Interviewer: The target is a type II toxin-antitoxin system PemK/MazF family toxin from an unclassified Lactobacillus: MTTNFNVNDIVDAYVTYFEGEGGKRRPVLVVGRDNDTVDVLKITSKYEGKSKSVKAHRYPLKDWQIEGLSKSSYVDIMAIQKLYIPEQRYMIKRGTITDDDLEGLAKFITKYA

The starting antibody Fv, with heavy (HC) and light (LC) chains each numbered sequentially, is: VH: DVQLQESGPSLVKPSQTLSLTCSVTGDSVTDDANSWIRKFPGNRLEYMGFVKFDGSTSYNPSLKSRISITRDTSKNQYYLDLNSVTTEDTATYYCANIQDLYWGQGTLVTVSA VL: DIVLTQSPATLSVTPGNSVSLSCRASQSIKILYHWYQQKSHESPRLLIKYFKMLSSGIPSRFSGSGSGTDFTLSINSVETEDFGMYFCQQQSIGLLTFGGGTKLEIK

Computed backbone of the complex, before any changes:
């Protein structure tokens, strides 16, 4: 499958739930790419009402609007997931993380992961 | 501006413990991931380990049996202890902030009888 | 652990020419990937952070590219001040590794 995205792009992809049963399409940040696989961090708009532990692992994107997201969004740093690109029906590029947010996210990962 | 300054002996005998201090100014050791990195003759760099803001440590597995990284928050310093040194531990030792990506000036330590 | 292999070990170049330095990883690199310059008797100087971001104060003749396991530092029109050692670095959670370095020297 030929897709026009790379590391630091924000794409829509199908991501399985942690338990491995089912999943959903959601925005993800591409953090690594090989020929047929991509490593991603999930992006979510959910923050309020979460536990202190969950909130401590969600980096708030500053520039979410120009990064191709429709609402205030967070990068969930709890786990990097590997996706097999041929098993995706489609992957849609929404944008690219800004340099300011990339640096902020990297510092956040170093501090909390 | 943040500054990191290494201090300690420049000559250590085999089998002894190498002890170094990193003095931090312009930032707090409790706010960052503070590390030790060394450069061998021949220009190879080796990450040794770090101490996190909460006092927990992470060490290079190759050094885990001999290394201890500690801190004193009242002095705004962190420390390297490397036990049972050999001549192969001769290197320039750097303290470095791996979150904000800056380094001290380095101190050459020679291990020799 | 991720091993970074830099090539060539030594690269001789005439000032004014352009060069590319290679760094290959044994596994795909995540998001924390950097390039450093180190001149004799100096501490490492951050050139490129997070794959392609130019560090503050670094001339635009430096650029980083690549993905997956293959990464390149490019220097367009090498100047005499650019000679020295160059290191790639990656950071996985809890472990950092460096490449073996490339020495850039005058031809």
């Amino acid at each position: 499958m030929t897709t026009n995205f790379n590391v630091n792009d924000i794409v829509d992809a199908y991501v399985t739930y942690f338990e491995g049963e089912g999943g959903k399409r959601r925005p993800v940040l591409v953090v690594g790419r090989d020929n047929d696989t991509v490593d991603v961090l999930k992006i979510t708009s959910k923050y309020e009402g979460k536990s202190k532990s969950v909130k401590a692992h969600r980096y708030p994107l500053k520039d979410w609007q120009i990064e191709g997201l429709s609402k205030s969004s967070y990068v969930d740093i709890m786990a990097i997931q590997k996706l097999y690109i041929p098993e995706q029906r489609y992957m849609i590029k929404r944008g690219t993380i800004t340099d300011d947010d990339l640096e902020g996210l990297a510092k956040f990962i170093t501090k909390y992961a | 501006d943040v500054q990191l300054q290494e201090s300690g002996p420049s000559l250590v005998k085999p089998s002894q413990t190498l002890s170094l201090t990193c003095s931090v100014t312009g930032d707090s050791v409790t706010d960052d991931a503070n590390s030790w990195i060394r450069k061998f003759p021949g220009n190879r760099l080796e990450y040794m380990g770090f101490v996190k803001f909460d006092g927990s440590t992470s060490y290079n597995p190759s050094l885990k049996s001999r290394i201890s990284i500690t801190r004193d928050t009242s002095k705004n310093q962190y420390y390297l202890d490397l036990n049972s040194v050999t001549t192969e531990d001769t290197a320039t030792y750097y303290c470095a902030n791996i979150q904000d990506l800056y380094w001290g000036q380095g101190t050459l330590v020679t291990v020799s009888a | 652990d991720i091993v970074l292999t830099q090539s060539p070990a030594t690269l001789s170049v005439t000032p004014g020419n352009s060069v590319s330095l290679s760094c290959r990883a044994s596994q795909s690199i995540k998001i924390l990937y950097h390039w450093y310059q180190q001149k004799s008797h100096e501490s490492p100087r951050l050139l490129i952070k997070y794959f392609k971001m130019l560090s503050s104060g670094i001339p635009s003749r430096f650029s980083g590219s690549g993905s997956g396991t293959d990464f390149t530092l490019s220097i367009n029109s090498v100047e005499t001040e650019d000679f020295g050692m160059y290191f790639c670095q990656q950071q996985s959670i809890g472990l950092l590794t460096f490449g073996g370095g490339t020495k850039l020297e005058i031809k």

Designer: Every structure here is predicted, and every binding outcome is inferred from those structures rather than measured.

Interviewer: What does HC I98T/D100S do to the starting design?

Designer: Predicted affinity decreases sharply. In CDR-H3, HC I98 grazes target T110, and HC D100 forms a salt bridge with target K107. The variant cannot be placed reliably on the target, so its contacts are unknown. Serine lacks the charge for that bridge, a plausible cause, though either mutation could contribute. The starting design remains the reference.

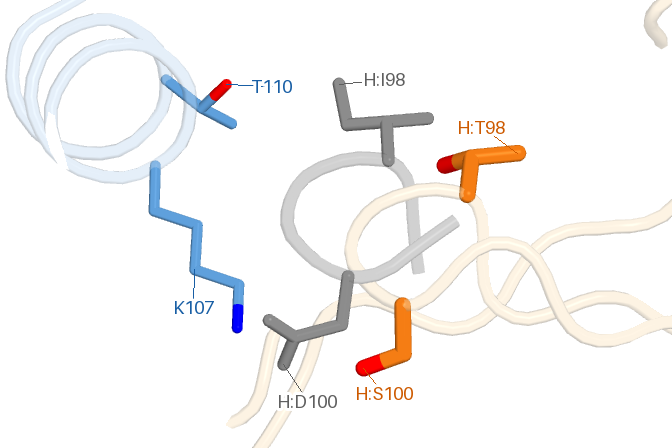
HC I98T/D100S is shown near target K107 and T110, with old side chains in gray, new ones in orange and target residues in blue. The close-ups each come from a single predicted structure, whose polar contacts are dashed; the discussion ignores those that don't recur across predictions.

Interviewer: How about HC D32Y/Q99E?

Designer: This pair is expected to help, and it becomes the reference. HC position 32 has no stable target contact with either residue. HC Q99 rests against target K107 and T110, whereas the glutamate lies against T110 and K111, and HC D31 gains a backbone hydrogen bond to target K111. An acid may suit this lysine-bearing helix, but the two mutations' effects cannot be separated.

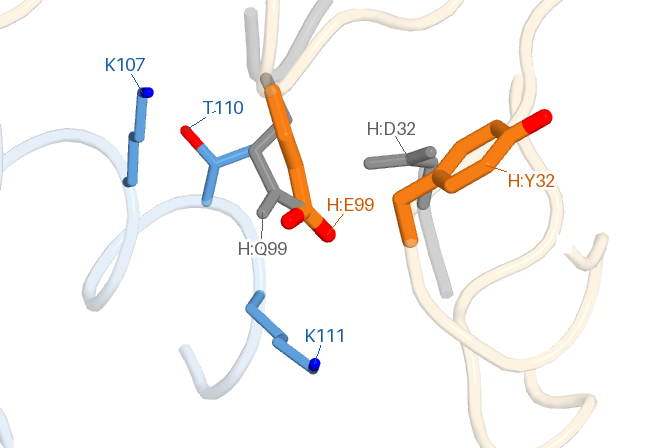
HC D32Y/Q99E is shown with target K107, T110 and K111.

Interviewer: What happens with HC K52R/D100N?

Designer: It is expected to hurt badly. In the reference, HC K52 hydrogen-bonds to the backbone of target A113, and HC D100 pairs with target K107. No dependable binding position emerges for the variant. Asparagine keeps roughly the shape of aspartate without its charge, which again suggests the salt bridge matters, although the larger arginine may also fit poorly.

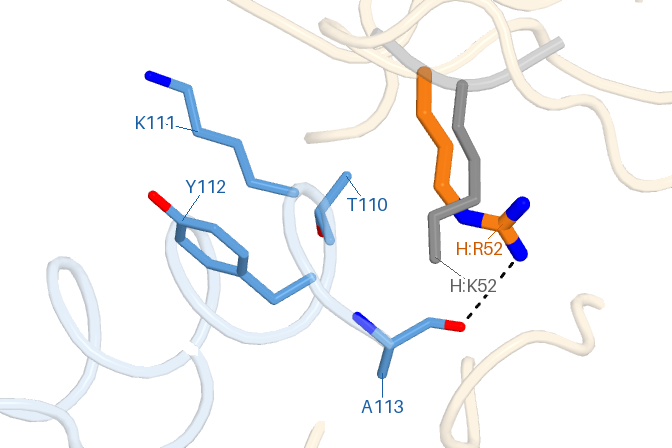
HC K52R appears beside target T110, K111, Y112 and A113.

Interviewer: And HC I98D on its own?

Designer: Predicted affinity decreases. HC I98 sits against target T110 in the current reference, and aspartate hardly reaches it. LC I31 gains contact with target I109, but that does not compensate. Isoleucine probably offers the threonine a nonpolar surface that a short, charged side chain cannot supply.

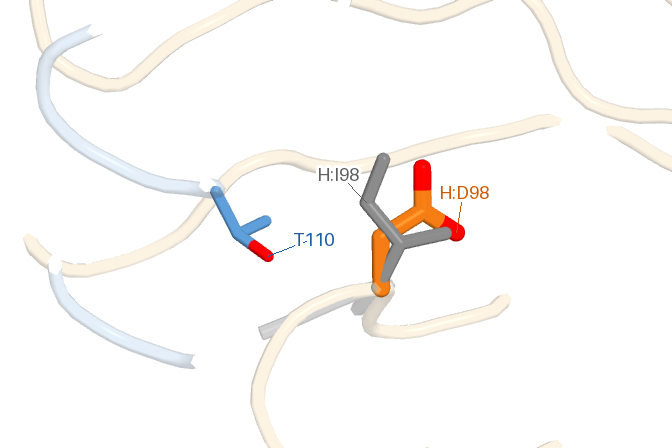
HC I98D is drawn with target T110.

Interviewer: What comes of HC F53N with LC F51I?

Designer: A large decrease in predicted affinity. HC F53 lies against target K111 and Y112, while LC F51 meets target V7. The variant's placement is too uncertain to read new contacts. Removing both rings probably costs packing at two separate sites, and I cannot say which matters more.

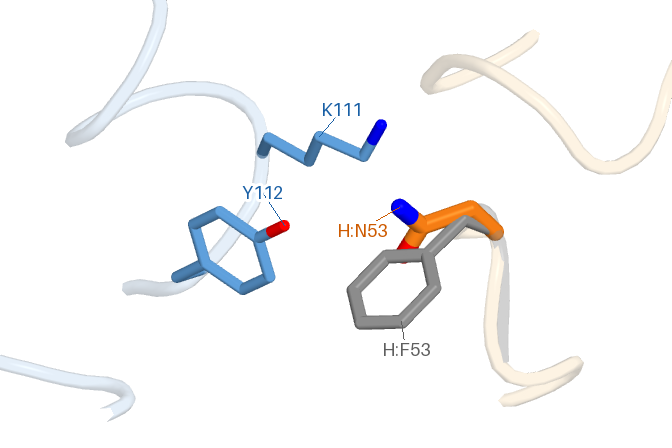
HC F53N is shown near target K111 and Y112, with the designs overlaid.

Interviewer: How does LC I29F/M53R fare?

Designer: It is expected to hurt greatly. LC I29 only brushes target V31, and LC M53 leans on target D99. Arginine might seem a natural partner for that aspartate, but the prediction settles on no clear arrangement. Either the added bulk in CDR-L1 or the loss of methionine in CDR-L2 could be responsible.

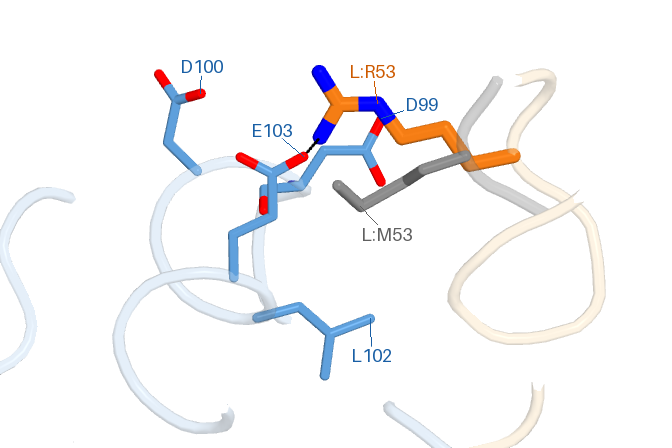
LC M53R is shown with target D99, D100, L102 and E103.

Interviewer: And the combination LC M53R/Q91S?

Designer: Predicted affinity again decreases steeply. The mutations replace the methionine beside target D99 and a glutamine that lightly touches target T110, and the resulting complex is uncertain. LC M53R is common to both variants, which makes it a suspect, though neither isolates it.

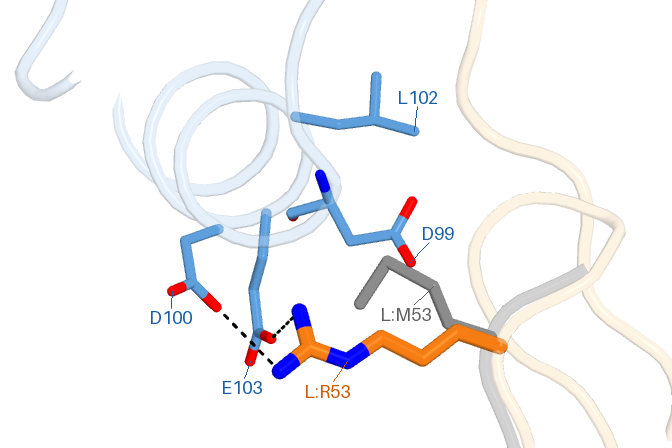
Target D99, D100, L102 and E103 are drawn around LC M53R.

Interviewer: What about HC E99D with LC Y50T?

Designer: That is expected to hurt severely. HC E99 contacts target T110 and K111, and LC Y50 spreads across target L102, E103 and A106. The new contacts cannot be assigned, but both side chains shrink. Threonine probably cannot cover the helix as tyrosine does, and aspartate keeps glutamate's charge with less reach.

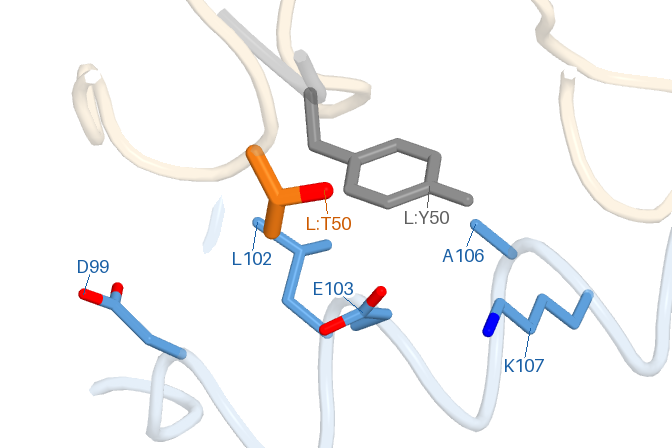
LC Y50T is shown near target L102, E103 and A106, with the designs overlaid.

Interviewer: What does HC A33T with LC F51R do?

Designer: Predicted affinity increases, and both mutations join the reference. HC A33 has no lasting contact, while threonine just reaches target T110. LC R51 lies against target V7 as phenylalanine does, so a ring seems unnecessary there. Meanwhile, HC D31 loses its backbone hydrogen bond to target K111, and HC E99 loses its packing against that lysine. These contacts do not readily explain the gain.

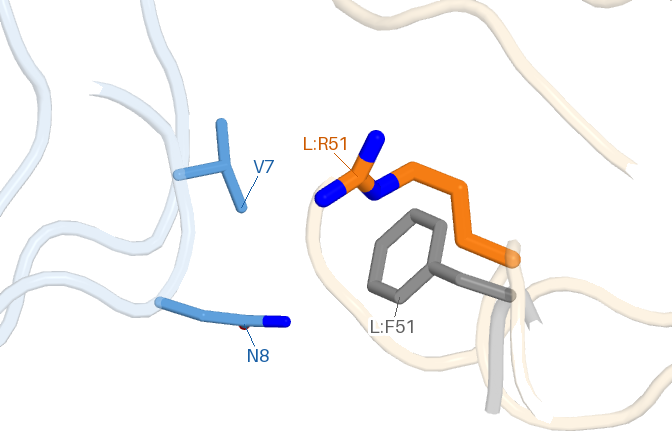
LC F51R appears with target V7 and N8.

Interviewer: How about LC K30R alone?

Designer: It is expected to hurt. LC K30 lies against target V31, D39 and I80 and forms a salt bridge with D39. Arginine keeps the bridge and both hydrophobic neighbors but loses the packing against target D39. Since the charge is unchanged, its broader tip may fit less well in this setting.

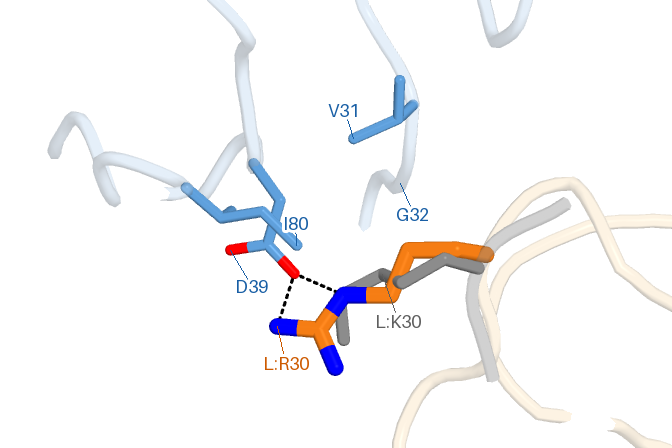
LC K30R is shown among target V31, G32, D39 and I80.

Interviewer: What is the outcome for HC F53P/I98T?

Designer: Predicted affinity decreases by a wide margin. HC F53 covers target K111 and Y112, whereas proline merely skims K111. At HC position 98, packing against target T110 dwindles to a light touch, and LC Q91 loses the hydrogen bond it makes to T110 in the reference. HC D31 and E99 regain their contacts with target K111, but these apparently cannot replace the two hydrophobic side chains.

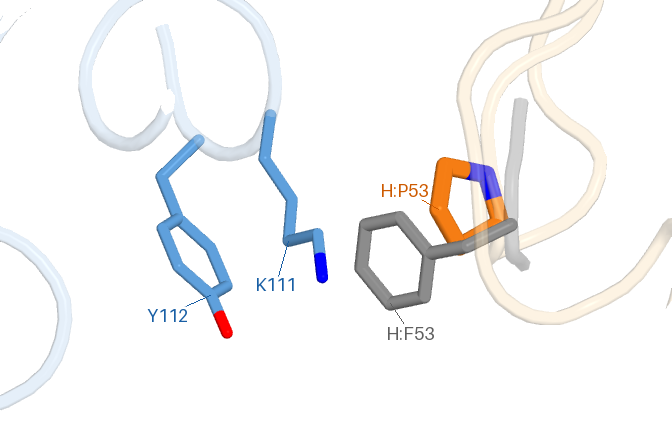
HC F53P is drawn beside target K111 and Y112.

Interviewer: And HC K52Y with LC S28Y?

Designer: Together they are expected to hurt a great deal. HC K52 donates a hydrogen bond to the backbone of target A113, and LC S28 sits at the fringe of target D34 and D39. The variant has no trustworthy modelled position. Tyrosine may fail to reproduce the lysine's bond, or may crowd the space around the small serine.

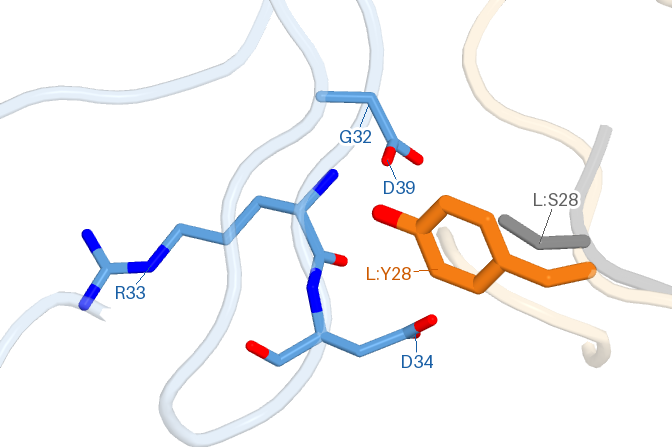
LC S28Y is shown near target G32, R33, D34 and D39, with the designs overlaid.

Interviewer: What happens with LC K30R/Q91L?

Designer: Predicted affinity decreases sharply. In the reference, LC K30 pairs with target D39, and LC Q91 hydrogen-bonds to target T110. The variant's contacts are unresolved, but a leucine side chain cannot make that hydrogen bond. The drop exceeds that for LC K30R alone, suggesting that LC Q91L adds a cost.

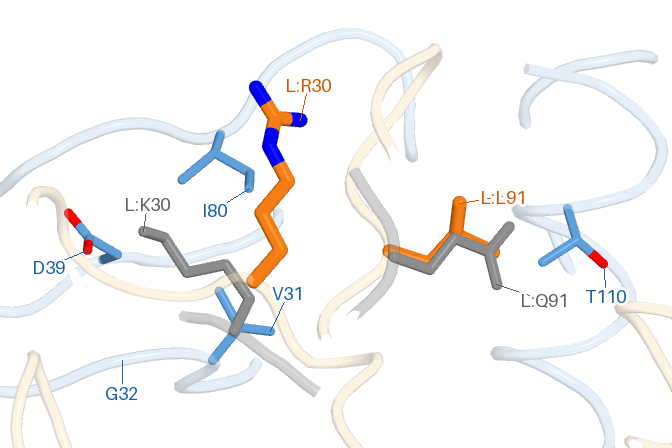
LC K30R/Q91L is shown with target V31, D39, I80 and T110.

Interviewer: And with LC K30R/I93E/L95R?

Designer: Predicted affinity increases, making this the new reference. LC R30 keeps the bridge to target D39 and the packing against V31 and I80, though it sits near the like charge of target K82. LC I93E gives up a faint contact with target A113, and LC position 95 has no consistent contact before or after. LC I31 gains a backbone-to-backbone hydrogen bond with target V31. Because LC K30R alone is expected to hurt, the two CDR-L3 mutations presumably offset it or alter its setting, perhaps through loop shape.

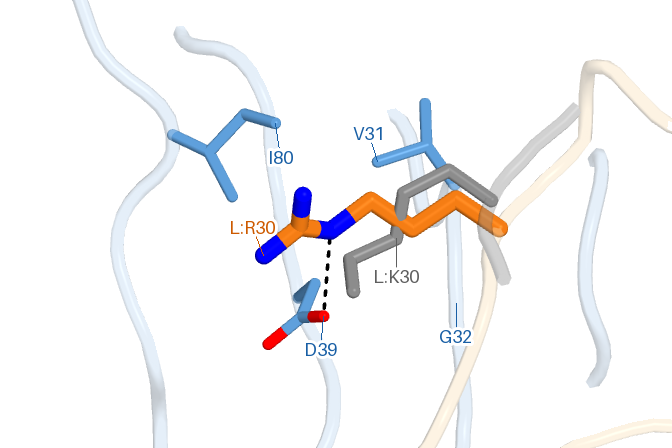
Target V31, G32, D39 and I80 are drawn around LC K30R.

Interviewer: What does HC N34W do?

Designer: It is expected to help, and the reference takes it on. Neither asparagine nor tryptophan steadily touches the target, yet contacts form around target K111: a salt bridge from HC D31, a hydrogen bond from HC K52 to its backbone, and packing from HC E99. The large ring may act indirectly, positioning the heavy-chain loops against the end of the helix.

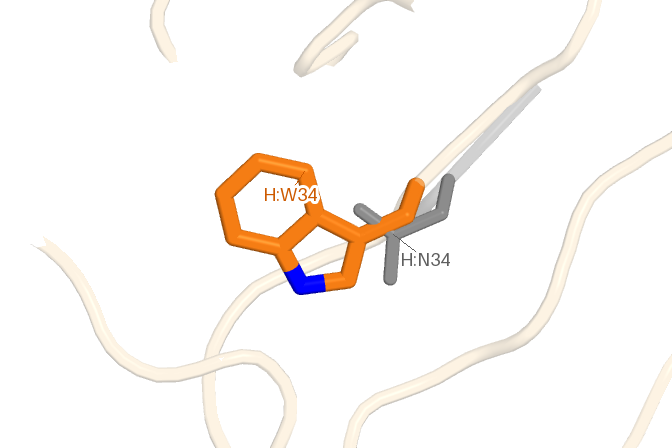
HC N34W is shown, with no target residue near enough to draw.

Interviewer: How does HC D31S/I98D/D100N compare?

Designer: Predicted affinity decreases greatly. HC D31 and D100 form salt bridges with target K111 and K107 respectively, and HC I98 rests on target T110. None of the replacements holds a stable contact. The antibody also shifts, losing the HC K52 bond to target A113 and the LC S28 contact with target D34. This fits the idea that two acids and a hydrophobic residue anchor this helix, without revealing each one's share.

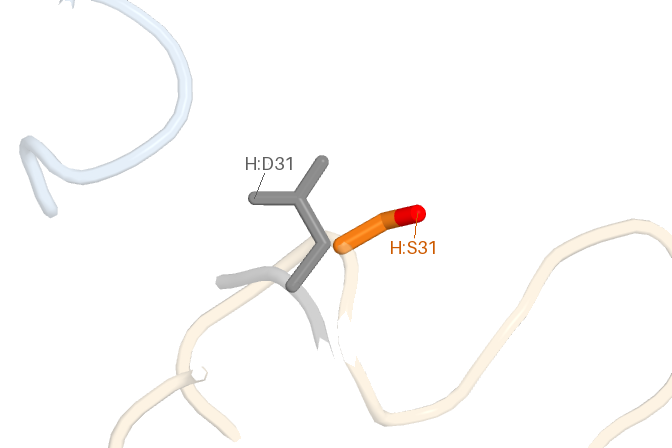
HC D31S is shown with the designs overlaid and no target residue close enough to draw.

Interviewer: What about LC S55A?

Designer: Predicted affinity is essentially unchanged, so the reference keeps serine. Neither residue at this CDR-L2 position engages the target consistently, which suggests the hydroxyl contributes little.

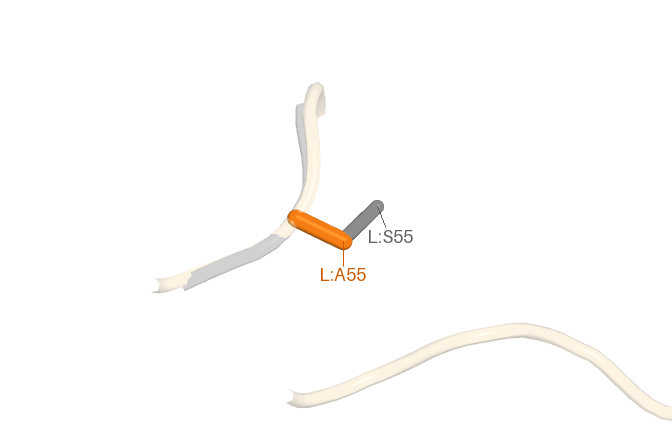
LC S55A is shown, with no target residue in drawing range.

Interviewer: And LC Y33F?

Designer: It is expected to make little difference and is not carried forward. Neither ring has a stable target contact. LC I31 gains packing against target L105 and A106, while LC S28 loses contact with target D34 and LC G68 loses a backbone hydrogen bond with target R33. Those changes may roughly cancel.

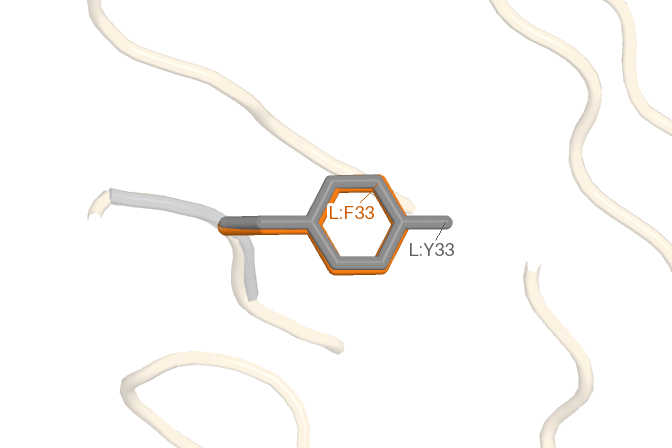
LC Y33F appears without any target residue close enough to include.

Interviewer: Which design comes out best overall?

Designer: The one carrying HC D32Y/A33T/N34W/Q99E and LC K30R/F51R/I93E/L95R. Its predicted affinity is far above that of the start, and its interface is modelled with confidence. Its sequence is: VH: DVQLQESGPSLVKPSQTLSLTCSVTGDSVTDYTWSWIRKFPGNRLEYMGFVKFDGSTSYNPSLKSRISITRDTSKNQYYLDLNSVTTEDTATYYCANIEDLYWGQGTLVTVSA VL: DIVLTQSPATLSVTPGNSVSLSCRASQSIRILYHWYQQKSHESPRLLIKYRKMLSSGIPSRFSGSGSGTDFTLSINSVETEDFGMYFCQQQSEGRLTFGGGTKLEIK

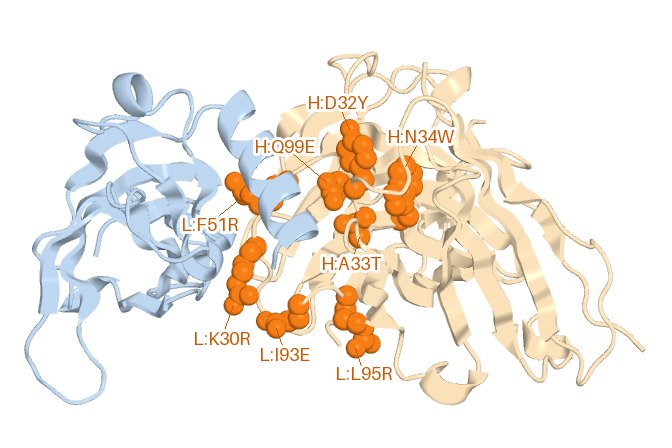
The whole final complex is shown with the target in pale blue, the binder in pale orange and side chains that differ from the start as orange spheres.

Interviewer: What does this target want from a binder?

Designer: The predictions favor complementary charge and close packing along the helical stretch from target D99 to Y112. Acids at HC 31 and 100 pair with target K111 and K107, HC E99 lies against both lysines, and LC K49 pairs with target E103. Hydrophobic or aromatic side chains cover the helix: HC F53 on target K111 and Y112, HC I98 on target T110, LC Y50 and L32 around target A106, and LC M53 on target D99 and L102. Hydrogen-bonding side chains suit HC 52, facing the target's terminal backbone, and LC 91, facing target T110.

Beside the helix, the favored design has a positive residue at LC 30 for target D39 and a hydrophobic LC I31 against target V31, while target V7 accepts phenylalanine or arginine at LC 51. Tryptophan at HC 34 is expected to help without steady contact of its own.

The predictions argue against aspartate at HC 98 and against LC K30R by itself. Less certainly, because the evidence comes from combined mutations, they disfavor neutralizing HC D100, shrinking HC F53 or LC Y50, replacing HC K52 or LC Q91, and putting arginine at LC 53.